# Designing a nanobody against a Sphingomonas plasmid stabilization protein

The starting design is a 120-residue nanobody that sits against a mostly helical surface of a plasmid stabilization protein from an unclassified Sphingomonas. The target sequence may represent just one domain of that protein.

Target: MILRWSQTARDDLTDILLHIAADDPAMALRFIDGLTTVGEALLDAPRGYPIVDGIRAKNIRRRSYRGYGLYYRVMGERLTILRVLHGARDVHSLLDKNPATD

Starting nanobody: QVQLVETGGGLVQAGGSLRLSCAASGNGYRWLTSGWFRQAPGKQRELVAAILGDGILTYADSVKGRFTISRDNTKGSVYLQMNSLKPEDTAVYYCAAILLSEYRPASLYWGRGTQVTVSS

The two are predicted to dock like this:
């Protein structure tokens, strides 16, 4: 199984890193390292995390890490992380607009 | 004790190029999230570029298209290629990296910095 980060998820990570680094550069590096490590670890249990209910897009799962949600989909031999979002903000709107094939 | 050492800094004319290198003292380290920060006199330290997990690259807006971060996984070195340099790029540049070894948990290390001066 192959892990991929969509372009939008990469942009999410960049925004998170830059936001934290403005105040605490050391924390920014540690936090982003944690997020990406949790993302890689999804390969250990690709279908082990809850499916997000109540959205138009199907088969999107969520794993939590320190106030963030990693939103991903498993299709065949690909695990794609679609978004990395703080809390449960307008997730339904954001995920319904997210490209599935980045 | 692990020390990150930056090399490649110096004085260069505007429009010129420099290549910064960062290496760890010793060997046997896996380089995880790594990056370059810079600090000009009287300013806050800011992120310049980083390599995240899975090799995701991140750049500050002010350096996009001019700077390129890279890593040599066999040597465990991190580089910053800086092209089209501007006087605004004048700063002390710091390497930072999370290093993992079989003897210690992953930890964040900082270099001592290397001066980059871009003359007009």

Every structure and every effect on binding described here comes from computer prediction, not measurement. Numbering runs sequentially along each chain and follows no antibody scheme.

The nanobody's CDR2 loop spans the target's strand residue W5 and the helical residues R10, L13, T14, L17, I32, T36 and E40. In CDR1, T33 hydrogen-bonds to the target's D33, while in CDR3, I98 and L108 rest against the target between A26 and D33. Framework residues F37, L47 and W110 cover a hydrophobic patch made of the target's L17, L18, P25, A26 and L29.

Each variant is built on, and compared with, the incumbent, meaning the best design so far. All substitutions are in the nanobody.

## Contacts across the three loops

What happens with D to E at position 54 together with L to Y at position 108? Predicted affinity decreases sharply, and no reliable binding arrangement emerges. In CDR2, D54 hydrogen-bonds to the target's W5 and, through a backbone interaction, to E40, while L108 in CDR3 lies against the target's A26, L29 and R30. A longer acid could upset the first site and a bulky ring could crowd the second, but their effects cannot be separated.

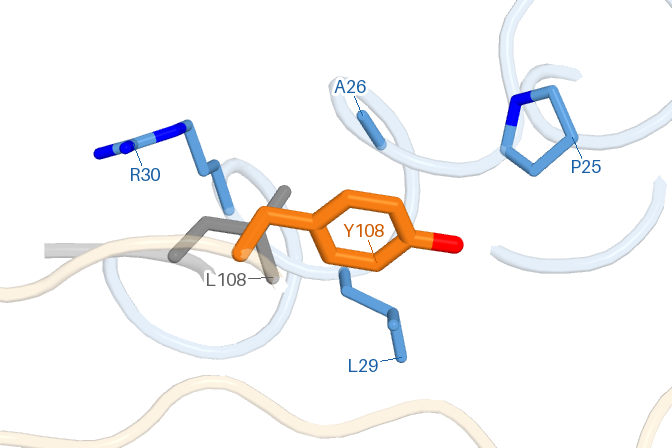
L to Y at position 108 beside the target's P25, A26, L29 and R30, with the old side chain gray, the new one orange and target residues blue. Each close-up shows one of several predicted models, with close polar atoms joined by dashes; the text goes by what most predictions agree on, which may be fewer bonds.

How does L to E at position 32 fare? The result is a large decrease in predicted affinity. This CDR1 leucine only grazes the target's D33, and with glutamate the complex cannot be placed confidently. Repulsion between the two acids is a plausible cause.

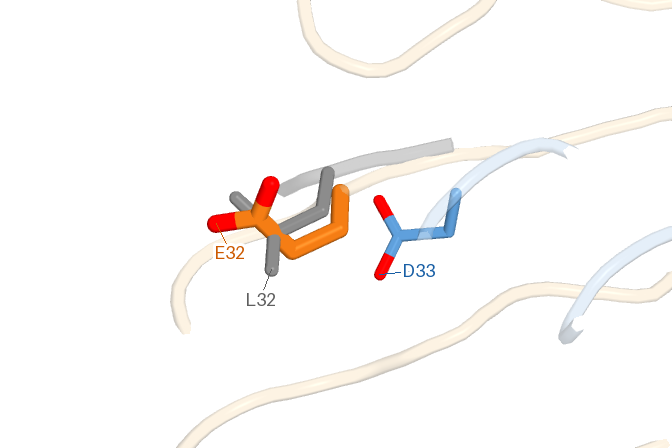
L to E at position 32, next to the target's D33.

What about T to V at position 58, paired with L to M at position 108? Predicted affinity is essentially unchanged. In CDR2, valine gives up threonine's hydrogen bond to the target's T14, but still touches T14 and L17 and adds L18. Methionine keeps the target's A26 and L29 and loses R30. Gains and losses may be cancelling.

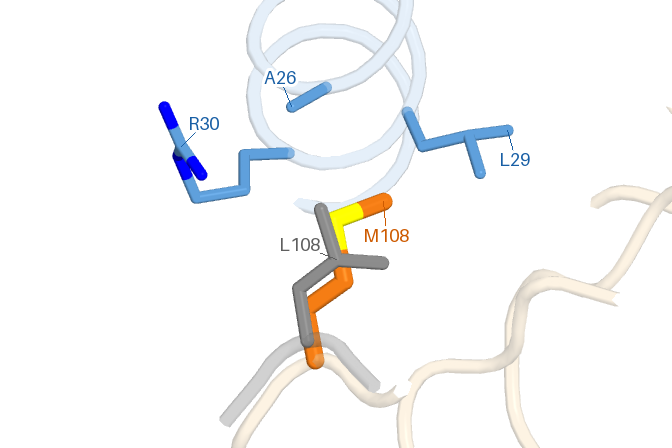
L to M at position 108, with the target's A26, L29 and R30.

## CDR2 and the contacts flanking it

What does I to M at position 56 do? Predicted affinity decreases steeply. The CDR2 isoleucine nestles against the target's W5 and R10, whereas the methionine variant has no dependable pose. Both residues are hydrophobic, so the site probably also cares about shape, and methionine is longer, unbranched and more flexible.

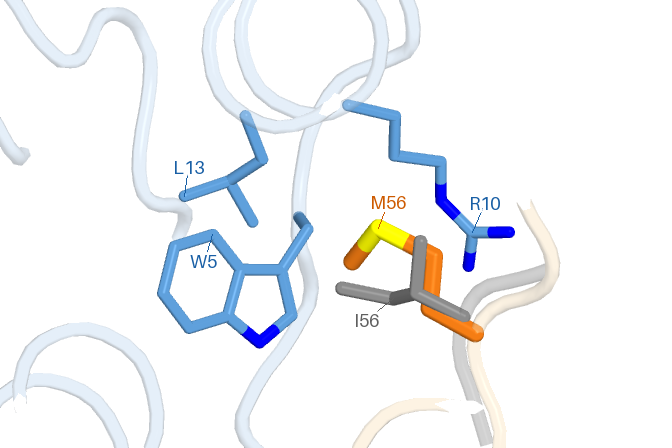
I to M at position 56, near the target's W5, R10 and L13.

What follows from L to Y at position 52 plus G to P at position 53? There is a large decrease in predicted affinity, and the docking becomes uncertain. Within CDR2, L52 fits against the target's L13 and I32, and the backbone of G53 hydrogen-bonds to the target's T36. Tyrosine may be too big, and proline restricts the backbone and removes its amide hydrogen. Either could be responsible.

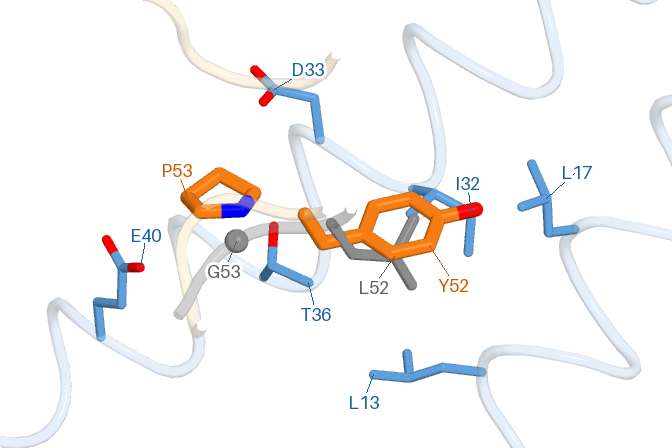
L to Y at position 52 and G to P at position 53, overlaid on the earlier design's pose with the target's L13, L17, I32, D33, T36 and E40.

How does I to L at position 56 compare? Predicted affinity holds roughly steady. Leucine stays against the target's R10 but loses W5, and the nanobody's D54 also loses its hydrogen bond to W5. A branched side chain of the same size appears to be an adequate stand-in, even with those contacts gone.

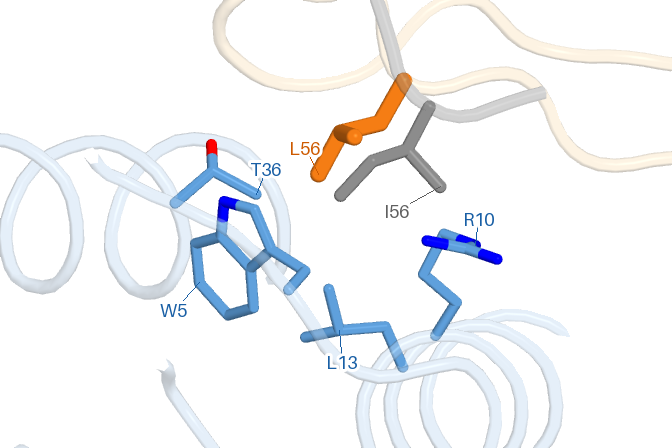
I to L at position 56, among the target's W5, R10, L13 and T36.

What does L to M at position 108 do by itself? Predicted affinity decreases. Leucine's fit against the target's A26, L29 and R30 gives way to a complex with no trustworthy pose. Because the same methionine was neutral alongside V58, that valine may have been compensating for it.

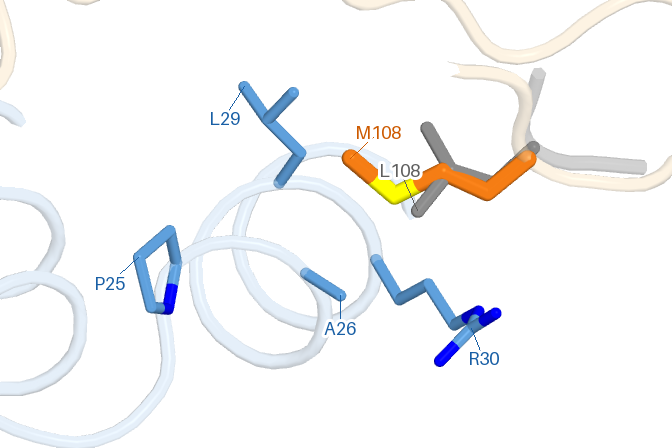
L to M at position 108, facing the target's P25, A26, L29 and R30.

And I to V at position 56? Predicted affinity decreases greatly, with no convincing placement on the target. Valine keeps isoleucine's branching but is one carbon shorter, so it may fill the space beside the target's W5 and R10 less well.

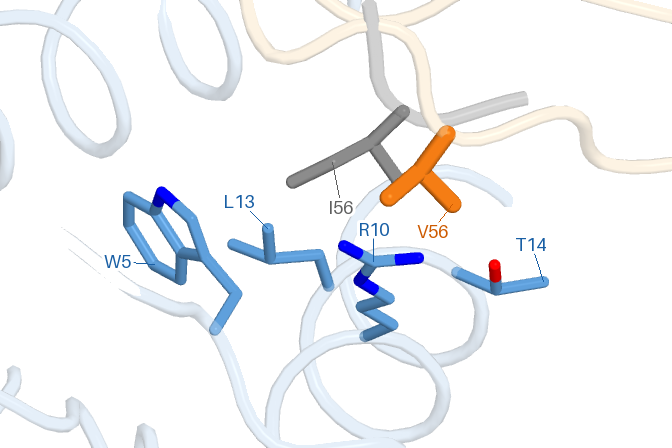
I to V at position 56, with the target's W5, R10, L13 and T14.

What comes of T to F at position 33 combined with T to V at position 58? A large decrease in predicted affinity follows, and the pose is no longer well defined. The nanobody's T33 hydrogen-bonds to the target's D33 through both side chain and backbone, and phenylalanine replaces its hydroxyl with a large ring. Valine removes the bond from T58 to the target's T14. Since V58 was tolerated in another pairing, phenylalanine is the likelier cause, though it is not tested alone.

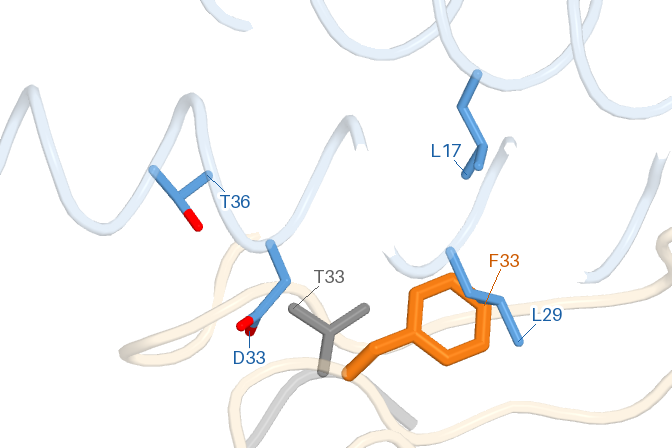
T to F at position 33, superimposed on the earlier design's pose with the target's L17, L29, D33 and T36.

## CDR3 and CDR1

What is the effect of A to D at position 106? Predicted affinity increases greatly, and this variant becomes the incumbent. The CDR3 alanine has no lasting contact with the target, while the aspartate comes near the target's D33. Neighboring like charges would normally be unfavorable, so this contact does not explain the gain.

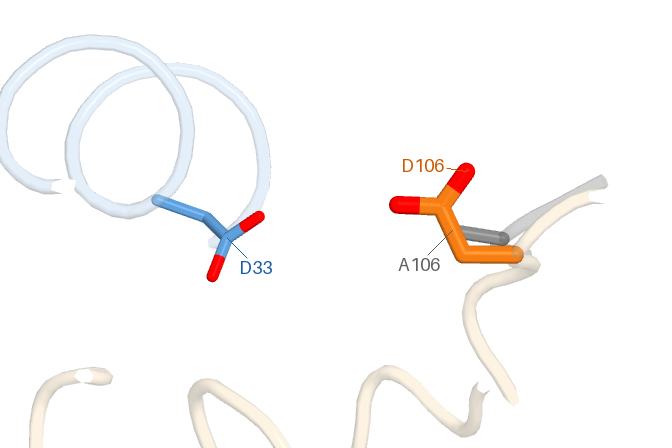
A to D at position 106, with the target's D33.

With D106 in place, what does L to P at position 99 bring? It decreases predicted affinity. Neither residue consistently touches the target, yet the backbone hydrogen bond between the nanobody's T33 and the target's D33 disappears, and D106 is no longer close to D33. Proline may be reshaping CDR3 and disturbing its neighbors.

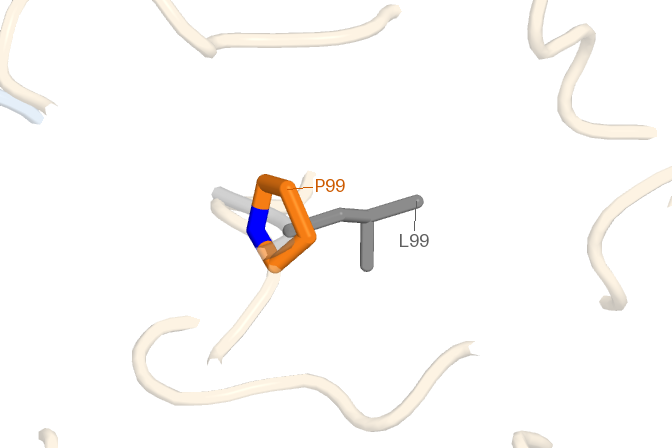
L to P at position 99, with no target residue near enough to draw.

How does the design respond to L to K at position 32? Predicted affinity stays about level, so the substitution is not kept. Lysine turns a glancing contact with the target's D33 into a salt bridge, while the nanobody's L52 loses touch with the target's T36. Positive charge seems to suit this spot better than glutamate's negative charge, but an added salt bridge need not give a net gain.

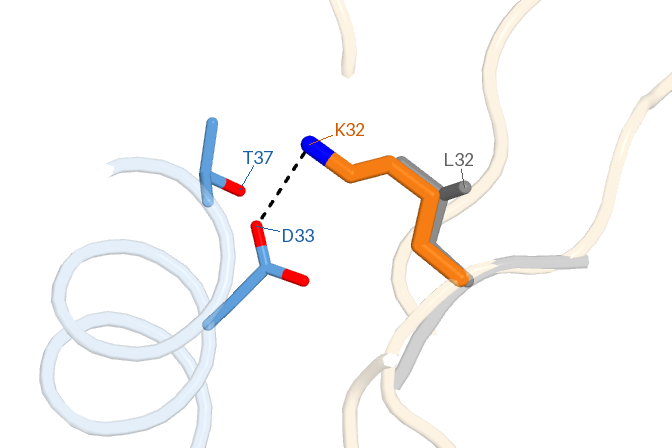
L to K at position 32, near the target's D33 and T37.

## CDR2 and the neighboring loops

What about I to D at position 56? Predicted affinity decreases heavily, and no credible pose remains. Aspartate might in principle pair with the target's R10, but it lacks the hydrocarbon surface that isoleucine presents to both R10 and W5. That surface apparently matters more here than an opposite charge.

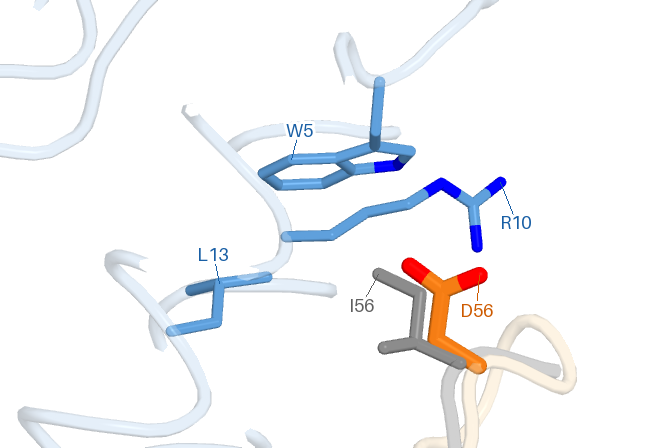
I to D at position 56, laid over the earlier design's pose with the target's W5, R10 and L13.

What results from I to V at position 56 along with L to F at position 57? The decrease in predicted affinity is large. Valine still meets the target's W5 and R10, but the nanobody's D54 no longer rests against W5, and F57 loses leucine's faint contact with the target's T14. These modest shifts hardly account for the size of the loss, although it agrees with the earlier result for valine alone.

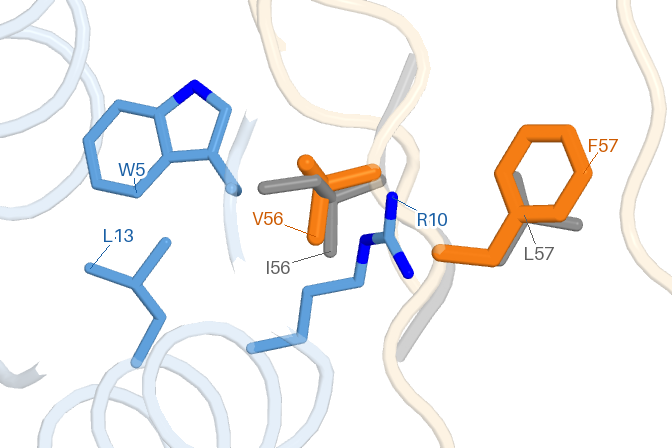
I to V at position 56 and L to F at position 57, with the target's W5, R10 and L13.

What happens when L to K at position 32 is joined by S to P at position 101? Predicted affinity increases, and both substitutions enter the incumbent. Where leucine brushed the target's D33, lysine lies against it and forms a salt bridge. Position 101 in CDR3 has no regular target contact before or after. Lysine alone was neutral, so proline seems to contribute, perhaps by stiffening the loop, though it may need the lysine to do so.

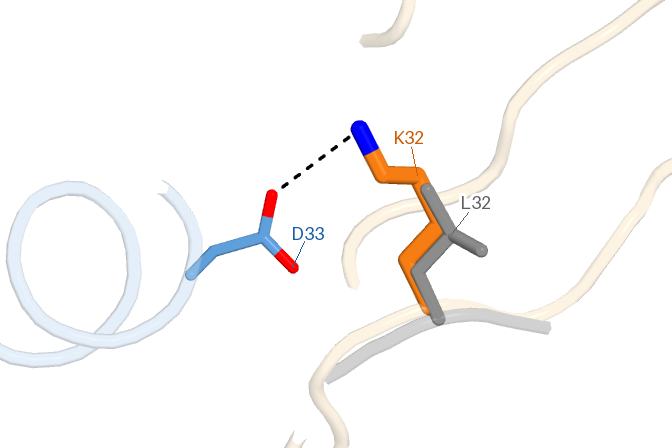
L to K at position 32, beside the target's D33.

## Along the target's helices

Where does T to N at position 58 lead? It leads to a decrease in predicted affinity. Like threonine, asparagine hydrogen-bonds to the target's T14 and touches T14 and L17, but the nanobody's L52 loses contact with the target's L13. The larger polar group may shift CDR2 enough to loosen the packing nearby.

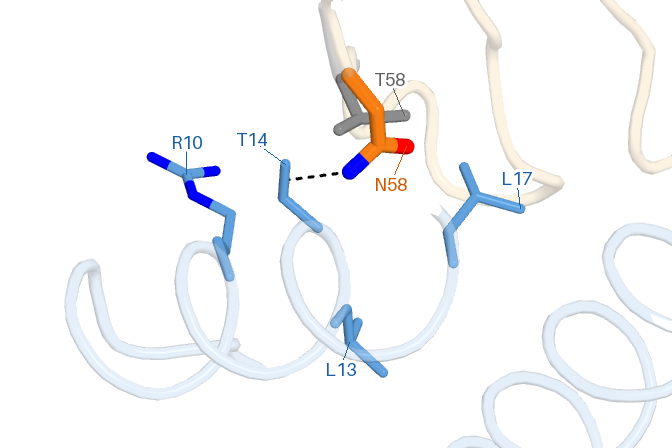
T to N at position 58, with the target's R10, L13, T14 and L17.

What does I to L at position 98 change? Predicted affinity barely moves, and isoleucine stays. Both isomers lie against the target's R30 and D33, suggesting that this CDR3 site accepts either shape. The hydrogen bond from the nanobody's T58 to the target's T14 is lost at no evident cost.

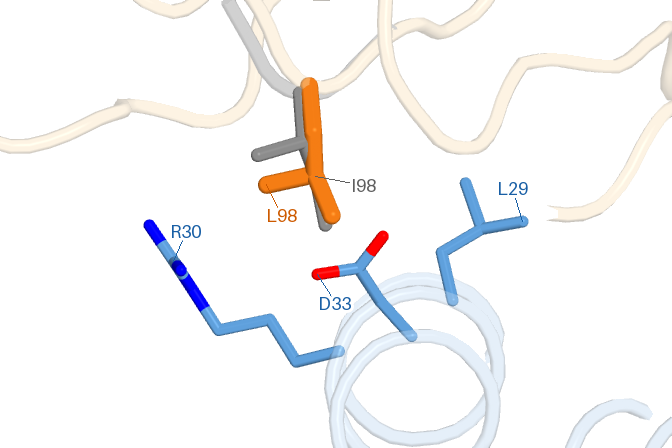
I to L at position 98, against the target's L29, R30 and D33.

How does G to P at position 53 fare on its own? Predicted affinity decreases. In this incumbent, glycine only skims the target's T36 and E40. Proline makes fuller contact with T36, but the adjacent D54 stops resting against the target's E40. The loop may need glycine's backbone freedom to seat D54.

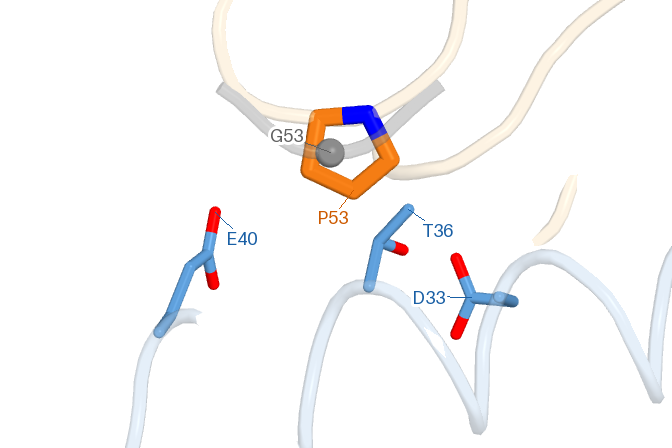
G to P at position 53, near the target's D33, T36 and E40.

What is the outcome of T to A at position 58? Predicted affinity increases, making this variant the incumbent. Alanine still touches the target's T14, while giving up the hydrogen bond to it and the contact with L17. Lost contacts do not explain a gain, but a small nonpolar side chain may let CDR2 settle more easily. That would fit the poorer result with asparagine and the tolerance of valine in one pairing.

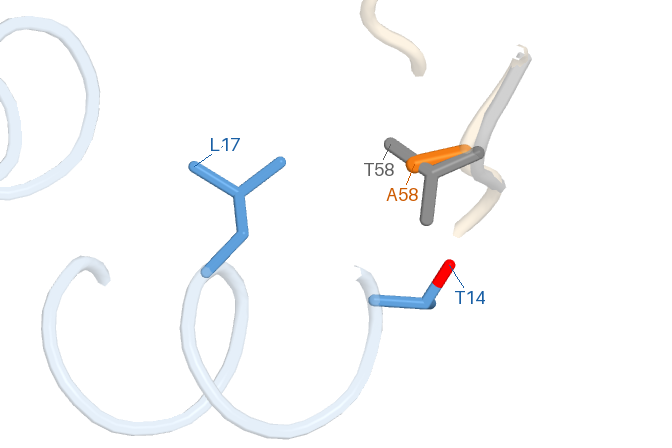
T to A at position 58, with the target's T14 and L17.

## What the target wants from a binder

The best design carries L to K at position 32, T to A at position 58, S to P at position 101 and A to D at position 106. Its predicted affinity is far higher than that of the starting design, and its interface is modelled with confidence.

Final nanobody: QVQLVETGGGLVQAGGSLRLSCAASGNGYRWKTSGWFRQAPGKQRELVAAILGDGILAYADSVKGRFTISRDNTKGSVYLQMNSLKPEDTAVYYCAAILLPEYRPDSLYWGRGTQVTVSS

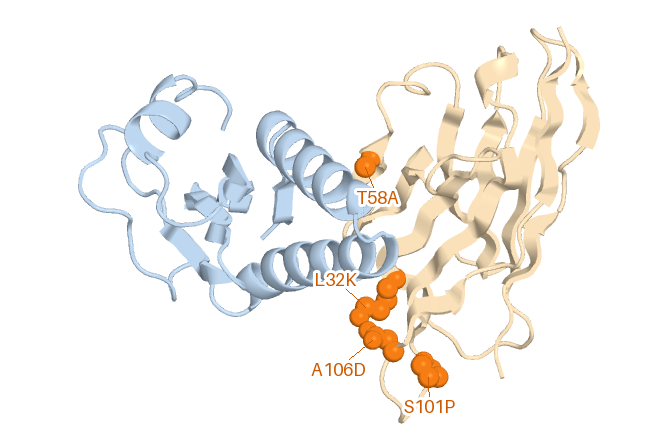
The whole final complex, with the target pale blue, the nanobody pale orange and the side chains that differ from the start as orange spheres.

Around the target's R30 and D33, the predictions favor complementary charges and hydrogen bonds. The nanobody's T33 bonds to D33, and K32 forms a salt bridge with it. In the final model D106, though still near D33, makes a salt bridge with R30, which may help explain its earlier gain. Isoleucine or leucine serves at position 98, and proline at 101 is favored in the company of K32.

In CDR2, the predictions favor close attention to size and shape: isoleucine or leucine at 56 beside the target's W5 and R10, glycine at 53, and alanine at 58 against the target's T14. The nanobody's L52, against the target's L13, I32 and T36, and its D54, bonded to W5 and E40, are worth keeping, although each was changed only as part of a pair. Leucine remains the safest choice at 108. Framework residues F37, L47 and W110 supply hydrophobic contact with the target's L17, L18, P25 and L29, but were never varied.

The predictions disfavor glutamate at 32, methionine, valine or aspartate at 56, asparagine at 58, and proline at 53 or 99. Aromatic replacements at 33, 52, 57 and 108 also call for caution, though each appeared only alongside another substitution.